# Nanobody mutations against adenosylmethionine decarboxylase

Target, adenosylmethionine decarboxylase: MFGPHLILDLYGCRKDKLRDKSYIKEFLEYLPNELGLTKISEAVVNYYKTPTPGISGFILISESHITVHTFIEEGYAAIDIFSCKEFDADLATKIISETFEPKKLERKLLNRGVHYPMSLRKAIQRNLRERVTYVVK

Starting nanobody (numbered sequentially along the chain): EVQLVESGGGLVQPGGSLRLSCAASDYTVSIFSAGWYRQAPGKGREFVAAINYKDNTNYADSVKGRFTISRDNSKNTVYLQMNSLRAEDTAVYYCAATFEERIGRRYWGQGTQVTVSS

Predicted complex (target, then binder):
């Protein structure tokens, strides 16, 4: 398996936090350390106005990323963490929830690259035997 | 509200050492993770070092091998040991921390001046 991909949808977040570019940049810079992941870039954070005001940002970590997209007027944030290293998804969820204070949070945790580093032939054979869908095993 | 208090800054000659301390003002909170940042005149604030709840550490390339971050949970304090100081290390050093009781919020100190000069 290549690694976990945590996907969070946050509803009813505090708008003052969703519009704060420095707060979001700080969050992206600090979260890898909290999870024992290695950043390999500075966080990139940009404000946008259309179709609705928000902030988009990401940081690169070893062989993966963390991303944030906020929709300020809607109180919505989309956050994902993809990593080749295992990380504490419950801790990540708690940090993210307390960072943006959503009223409702939806979570998916996926295993990406289930047959990595298997050869393509072996990966196809395994999928056929296991009747694997494109969703979690 | 909880405050972080830095100490240990000062004037030092090149090649010298300083130890910065950062303590939480409120004994009802426990440091979960912490870091040190610095800002030189006319420049943006830059990352120096960080330590997480499992004591994993990260350092900026410019300080690796010279600086060591550590903590003492019994004193609710984070340290930055700075050795082999250079003129380029002159800056205001800021402590930042996250507390177990408020894990989604980072707190910042007021900063302490470090000056490396002959």
């Amino acid at each position: 398996m290549f690694g976990p991909h945590l996907i969070l949808d946050l509803y009813g977040c505090r708008k003052d936090k969703l519009r704060d570019k420095s707060y979001i940049k700080e969050f992206l810079e600090y979260l890898p350390n909290e999870l024992g992941l290695t950043k390999i870039s500075e966080a990139v954070v940009n404000y946008y106005k259309t179709p609705t005001p928000g902030i988009s940002g990401f940081i690169l970590i070893s062989e993966s990323h963390i991303t944030v997209h906020t929709f300020i007027e809607e109180g919505y944030a989309a956050i994902d963490i993809f990593s080749c290293k295992e990380f504490d998804a419950d801790l990540a969820t708690k940090i993210i929830s307390e960072t943006f204070e959503p009223k409702k949070l939806e979570r998916k945790l996926l295993n990406r690259g289930v047959h990595y580093p298997m050869s393509l032939r072996k990966a196809i054979q395994r999928n056929l035997r296991e009747r694997v869908t494109y969703v979690v095993k | 509200e909880v405050q972080l208090v830095e100490s240990g800054g000062g004037l030092v000659q090149p090649g010298g050492s300083l130890r910065l301390s950062c303590a939480a003002s409120d004994y009802t909170v426990s440091i979960f993770s912490a870091g040190w940042y610095r800002q030189a005149p006319g420049k943006g604030r830059e990352f120096v070092a960080a330590i997480n709840y499992k004591d994993n550490t990260n350092y900026a390339d410019s300080v690796k091998g010279r600086f060591t971050i550590s903590r003492d949970n019994s004193k609710n304090t984070v340290y930055l040991q700075m050795n082999s100081l250079r003129a380029e290390d002159t800056a205001v050093y800021y402590c930042a921390a996250t507390f177990e009781e408020r894990i989604g919020r980072r707190y910042w100190g007021q900063g302490t001046q470090v000056t490396v000069s002959s």

All structures and outcomes below are computer predictions, and none has been confirmed by experiment.

## Trial 1: F32Y and Y53E

F32Y in CDR1 and Y53E in CDR2 together scored below the starting design, which remained the reference. Both original rings had rested against target L91, whereas Y32 only grazed L91 and E34, and E53 only grazed E34. New contacts from binder F47 to target K39 and binder T98 to target Y30 did not compensate. More polar side chains probably suited the leucine poorly, though neither mutation was isolated.

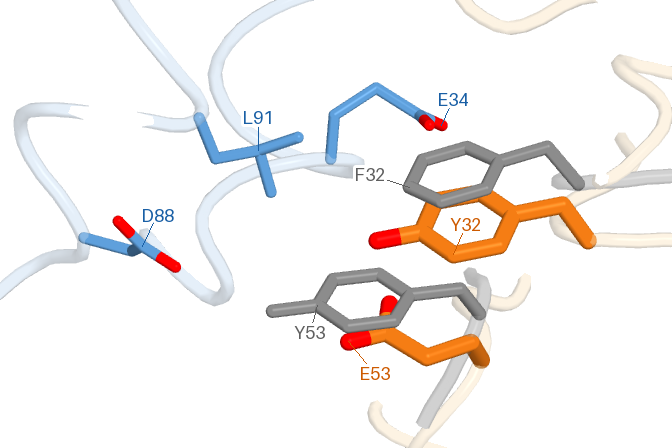
F32Y and Y53E with target E34, D88 and L91, showing old side chains in gray, new ones in orange and target residues in blue. Dashes in these pictures mark polar contacts in a single prediction; the description keeps to bonds found in a majority of the models.

## Trial 2: R106N

R106N in CDR3 was predicted to be strongly deleterious and was dropped. The arginine had lain against target E26 and Y30, and with asparagine no reliable binding arrangement emerged. A short, neutral amide likely lacked both the reach to cover the tyrosine and the charge to complement the glutamate.

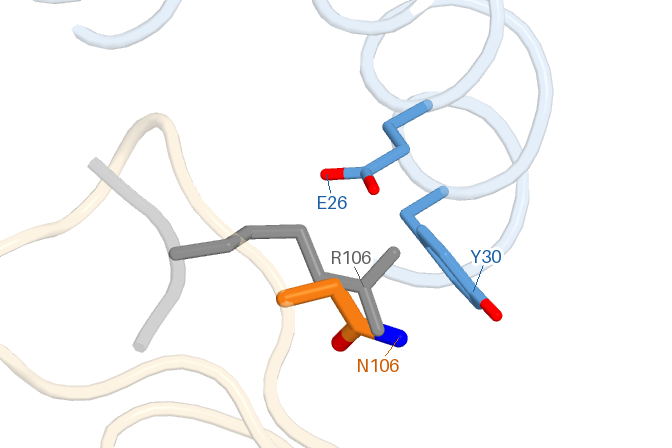
R106N with target E26 and Y30.

## Trial 3: R102H

The CDR3 mutation R102H improved predicted binding, and this design became the reference. Arginine and histidine both made only marginal contact with target E98, so the contacts did not explain the gain.

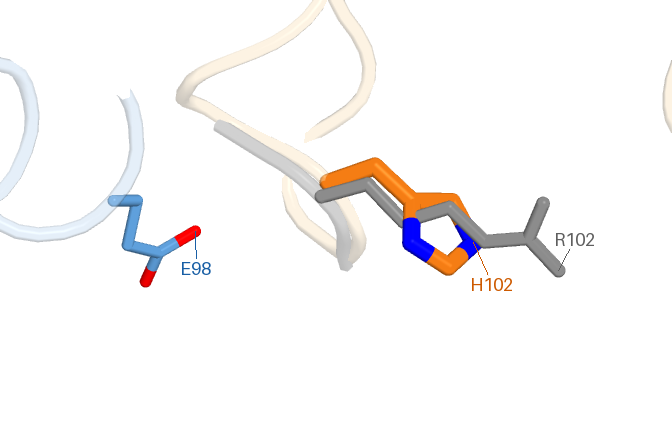
R102H with target E98.

## Trial 4: G104K and R106V

Combining G104K and R106V in CDR3 sharply reduced predicted binding, and the reference stood. G104 had sat lightly against target Y23, Y30, I95, E98 and T99, while R106 had covered E26 and Y30. The mutant could not be placed with confidence. Lysine may have crowded the glycine's space, and valine removed a long, positive side chain, so either could have been responsible.

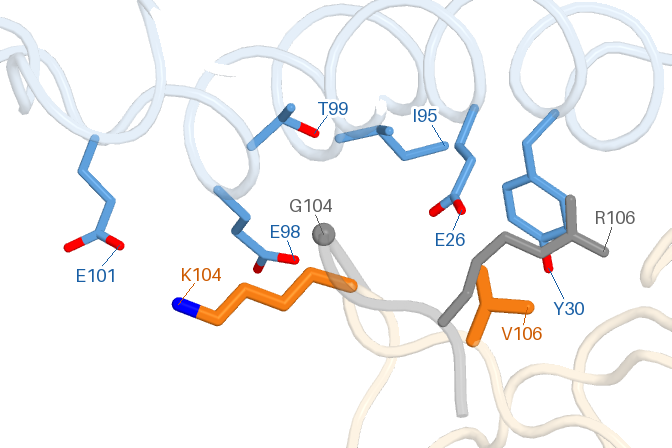
G104K and R106V with target E26, Y30, I95, E98, T99 and E101.

## Trial 5: F32R and I51T

F32R in CDR1 with I51T in CDR2 scored far below the reference and was discarded. R32 merely brushed target E34 and L91, giving up the phenylalanine's packing against the leucine. T51 gained a backbone hydrogen bond to target N33, which isoleucine had hardly reached, and binder T98 engaged target E34. However, binder Y53 lost L91, and binder I103 traded its hold on E98 for contact with L91. The new polar contacts apparently could not offset this rearrangement.

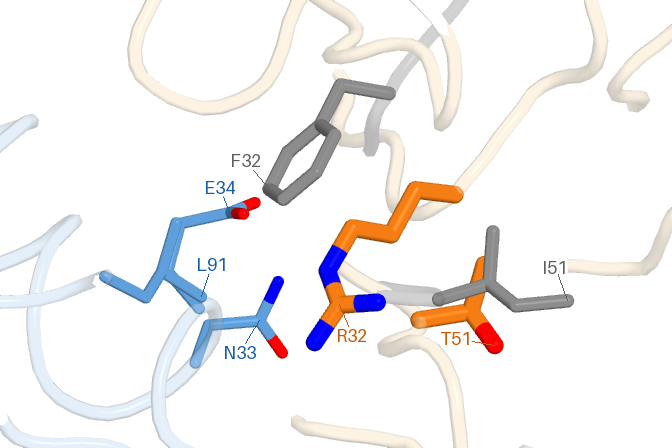
F32R and I51T with target N33, E34 and L91.

## Trial 6: S33G and G104S

The design carrying S33G in CDR1 and G104S in CDR3 underperformed badly in silico and was set aside. No dependable complex was predicted. S33G removed the hydroxyl that probably supplied the hydrogen bond to target E34, while G104S added a side chain close to target I95 and E98. Their effects could not be separated.

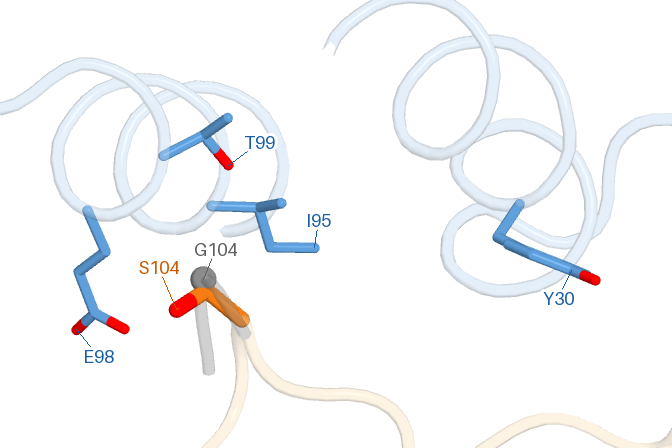
G104S with target Y30, I95, E98 and T99.

## Trial 7: Y53D and R106A

Y53D in CDR2 and R106A in CDR3 were jointly predicted to be very harmful, and neither was kept. The binder's position became uncertain once the ring against target L91 and the arginine against E26 and Y30 were gone. Both mutations also made the binder more negative, plausibly a poor match for this glutamate-rich surface.

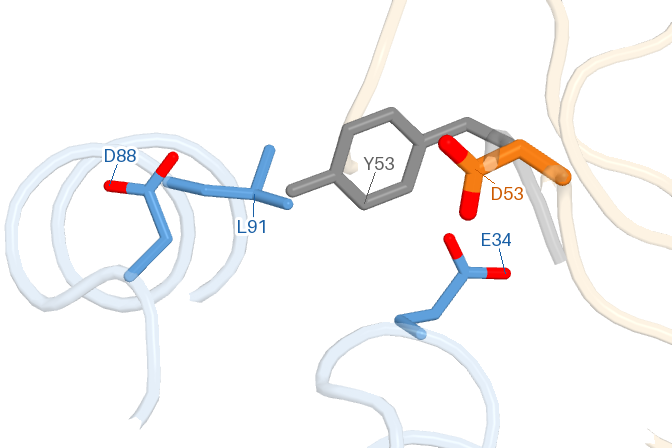
Y53D with target E34, D88 and L91.

## Trial 8: Y53M

On its own, Y53M in CDR2 scored below the reference and was not retained. Methionine only skimmed target L91, where tyrosine had made firm contact. Hydrophobicity alone seemed insufficient, perhaps because a flexible chain covers the leucine less well than a flat ring.

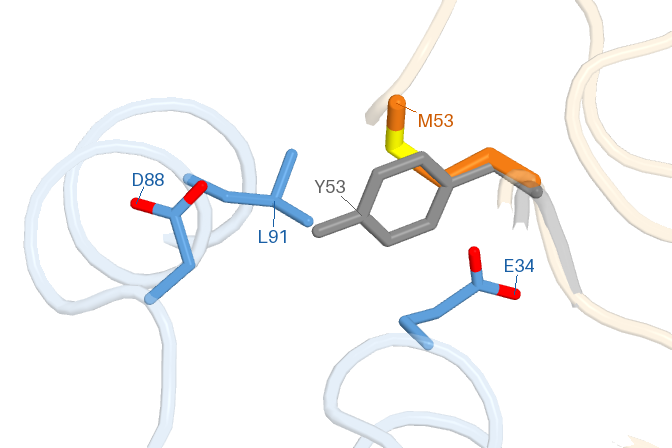
Y53M with target E34, D88 and L91.

## Trial 9: S30K and I103P

S30K in CDR1 together with I103P in CDR3 outperformed the reference in silico and replaced it, with R102H carried along. Binder position 30 had no persistent target contact before or after. I103 had lain against target K94, I95 and E98, with a backbone hydrogen bond to E98. Proline gave up E98 and instead nestled against L91, K94 and I95.

Binder H102 now lay against E98 and hydrogen-bonded to it, the G104 backbone also bonded to E98, and binder N52 gained contact with target E34. Binder W108 lost its hydrogen bond to target E26, while R106 now met E26 through a salt bridge in place of packing. Proline may have stiffened the loop in a favorable shape, but a contribution from K30 could not be excluded.

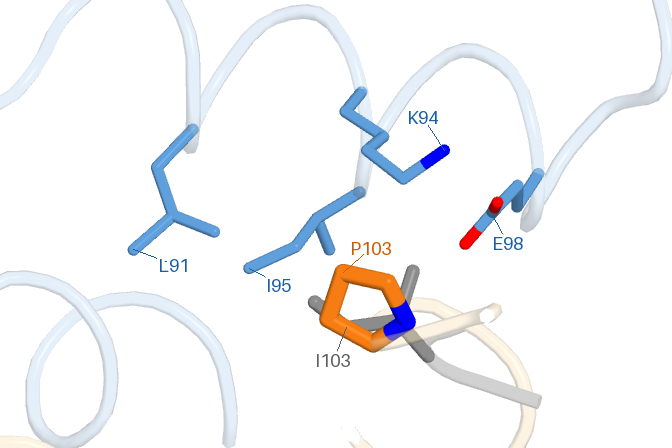
I103P with target L91, K94, I95 and E98.

## Trial 10: N58T

N58T in CDR2 was predicted to be neutral, so the reference kept N58. Asparagine had rested against target N33, and threonine hydrogen-bonded to it instead. Either small polar residue appeared to serve about equally well.

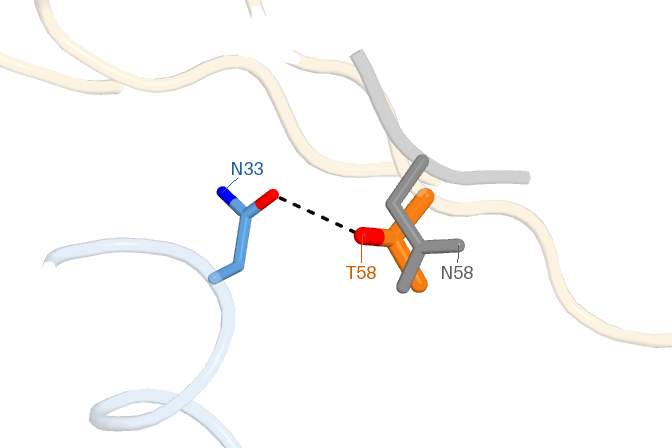
N58T with target N33.

## Trial 11: G104A

Predicted binding fell steeply with G104A in CDR3, which was rejected. Alanine preserved the backbone hydrogen bond to target E98 and added packing against I95 and E98. Binder P103 also reached E98, and binder Y53 bonded to target D88, but H102 lost both its hydrogen bond and its packing with E98. Even a methyl group may have been enough to shift the loop, at a cost the new contacts did not repay.

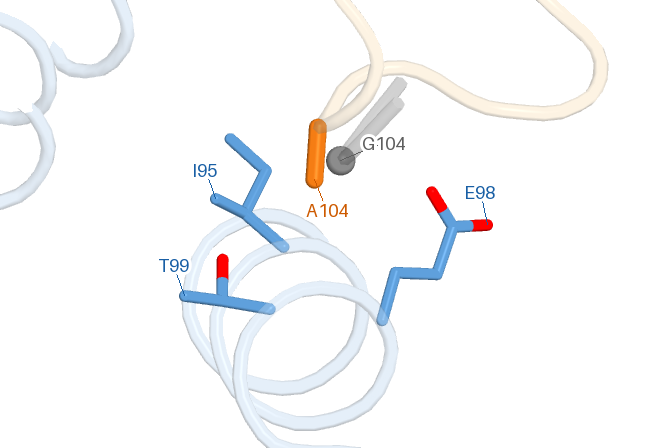
G104A with target I95, E98 and T99.

## Trial 12: Y53W and P103A

Y53W in CDR2 paired with P103A in CDR3 scored far below the reference, and both were dropped. Tryptophan maintained contact with target L91. Alanine made a backbone hydrogen bond to E98 but lacked the proline's packing against L91, K94 and I95, and binder H102 lost its hydrogen bond to E98. These changes pointed toward P103A, although the tryptophan was not tested separately.

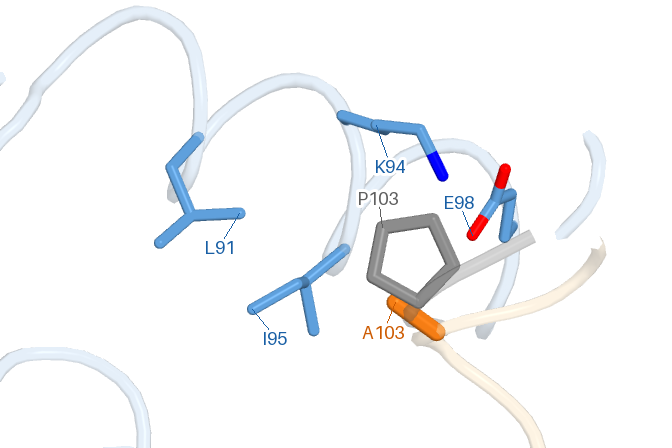
P103A with target L91, K94, I95 and E98.

## Trial 13: N58Q and G104K

Together, N58Q in CDR2 and G104K in CDR3 were predicted to be highly deleterious, leaving the reference unchanged. N58 had touched target N33 and the G104 backbone had bonded to E98, but the mutant had no credible placement. Since alanine alone was poorly tolerated at 104, the larger lysine was the likelier cause, despite the acidic residues nearby.

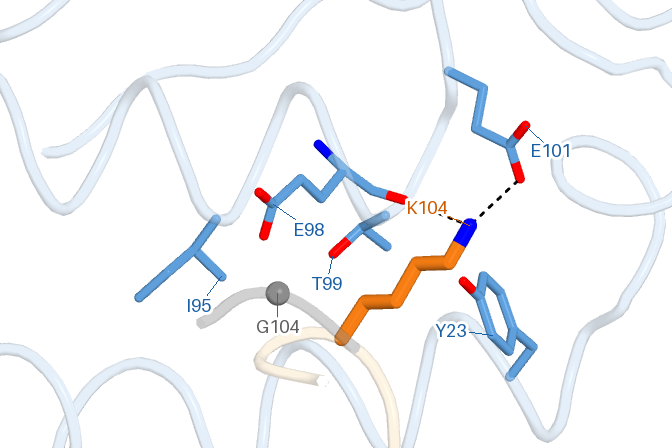
G104K with target Y23, I95, E98, T99 and E101.

## Trial 14: F32Y

F32Y in CDR1, this time alone, reduced predicted binding and was not adopted. Both rings lay against target L91, so the contacts offered no clear explanation. The added hydroxyl may have been awkward to accommodate between the leucine and target E34.

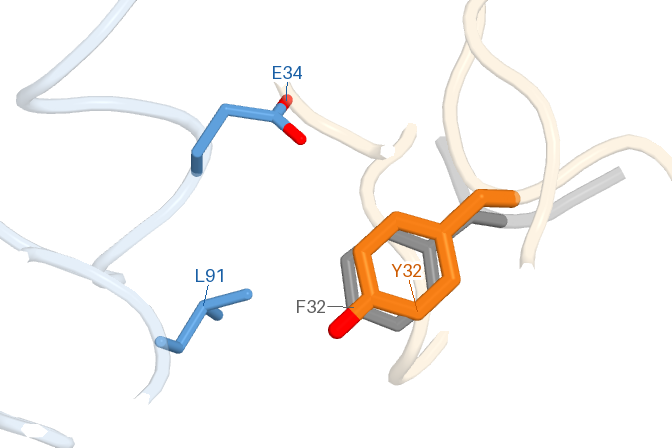
F32Y with target E34 and L91.

## Trial 15: S33R

The CDR1 mutation S33R underperformed the reference by a wide margin in silico and was discarded. Serine had hydrogen-bonded to target E34, whereas arginine yielded no trustworthy complex. Its charge complemented the glutamate, but it was probably too large for the space serine occupied.

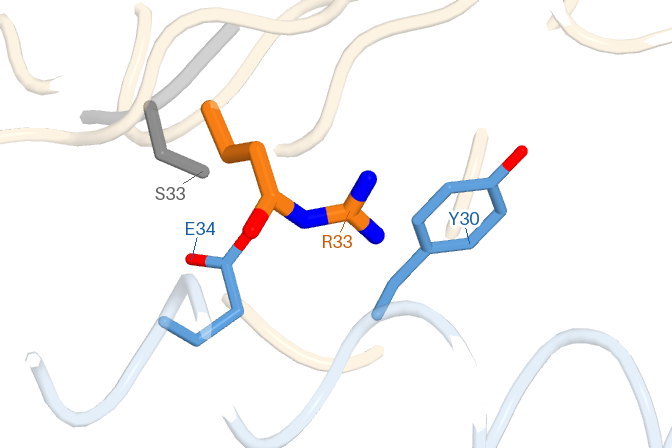
S33R with target Y30 and E34.

## Trial 16: P103F and G104N

P103F and G104N, adjacent in CDR3, were predicted to be severely harmful, and the reference stayed. Proline had fitted against target L91, K94 and I95, and the glycine backbone had bonded to E98. With both enlarged, the binder had no well-defined position, plausibly because the loop could no longer approach the target helix closely.

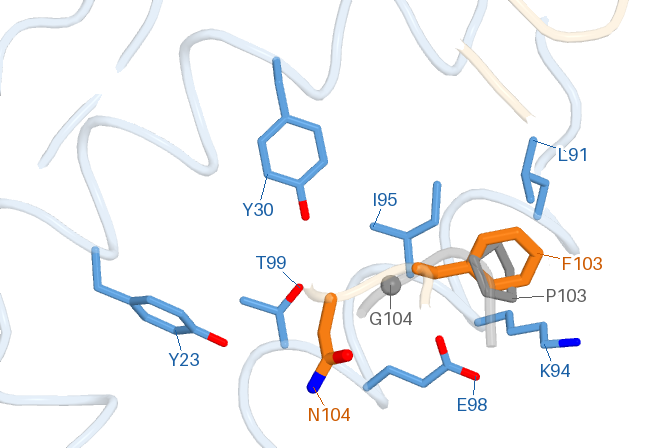
P103F and G104N with target Y23, Y30, L91, K94, I95, E98 and T99.

## Trial 17: Y53F and R106K

Y53F in CDR2 with R106K in CDR3 scored below the reference and was not carried forward. Phenylalanine still covered target L91, and the binder P103 backbone gained a hydrogen bond to target Y30. Lysine, however, only grazed E26 and Y30, losing the arginine's salt bridge and packing. This suggested that arginine's length and flat guanidinium group mattered beyond its charge, though Y53F may also have contributed.

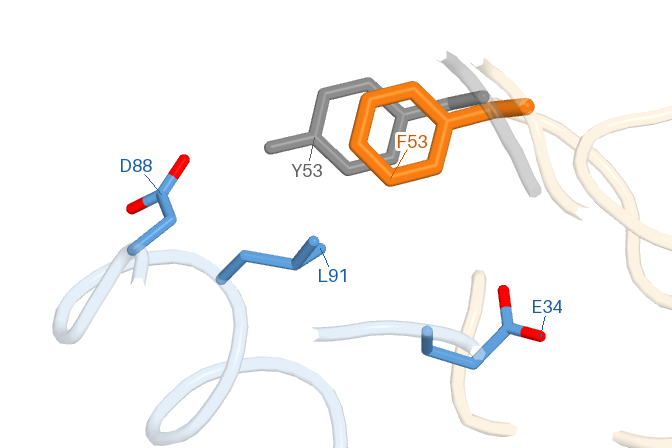
Y53F with target E34, D88 and L91.

## Trial 18: S33R and P103S

S33R in CDR1 combined with P103S in CDR3 greatly reduced predicted binding, and neither was kept. The binder adopted a different pose, in which R33 formed a salt bridge with target E34 and lay against E34 and I95. S103 left the proline's site on L91, K94 and I95 and made a backbone hydrogen bond to target K17. The salt bridge thus belonged to another arrangement and did not show that arginine fitted the original one.

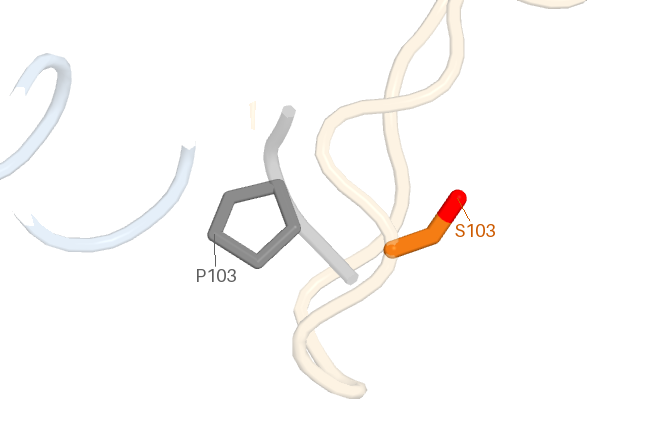
P103S with the earlier binder superimposed on the new pose, where no target residue is near enough to be drawn.

## The final design and what the target favors

The best design came from trial 9 and carried S30K, R102H and I103P. It scored far above the starting nanobody, with moderate confidence in its predicted interface.

Final sequence: EVQLVESGGGLVQPGGSLRLSCAASDYTVKIFSAGWYRQAPGKGREFVAAINYKDNTNYADSVKGRFTISRDNSKNTVYLQMNSLRAEDTAVYYCAATFEEHPGRRYWGQGTQVTVSS

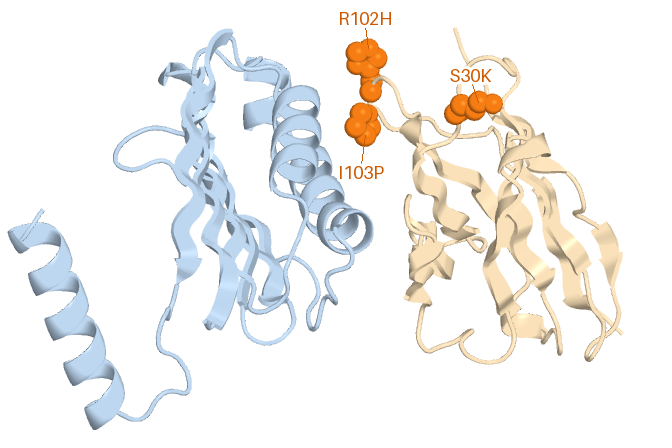
The whole final complex, with the target in pale blue, the binder in pale orange and side chains that differ from the start as orange spheres.

The predictions favored a close fit against the target's helices. Target L91 was best served by aromatic rings at binder 32 and 53, with phenylalanine preferred to tyrosine at 32 and tyrosine to methionine at 53. In CDR3, the favored arrangement had a compact proline at 103 against target L91, K94 and I95, flanked by H102 and the backbone of G104, both hydrogen-bonded to target E98.

Around target N33 and E34, the predictions favored small residues: binder S33 bonding to E34, A50 against N33, N52 bonding to the N33 backbone, and asparagine or threonine at 58. Target E26 and Y30 were best matched by arginine at binder 106, which offered both a salt bridge and a broad packing surface.

The predictions disfavored any side chain tried at binder 104, a bulky residue at 33, and replacing R106. Designs with charged residues in place of the rings at 32 or 53 also fared poorly, though always alongside another mutation. Extra contacts or complementary charges brought no predicted benefit when they came at the expense of the existing fit around target L91 and E98.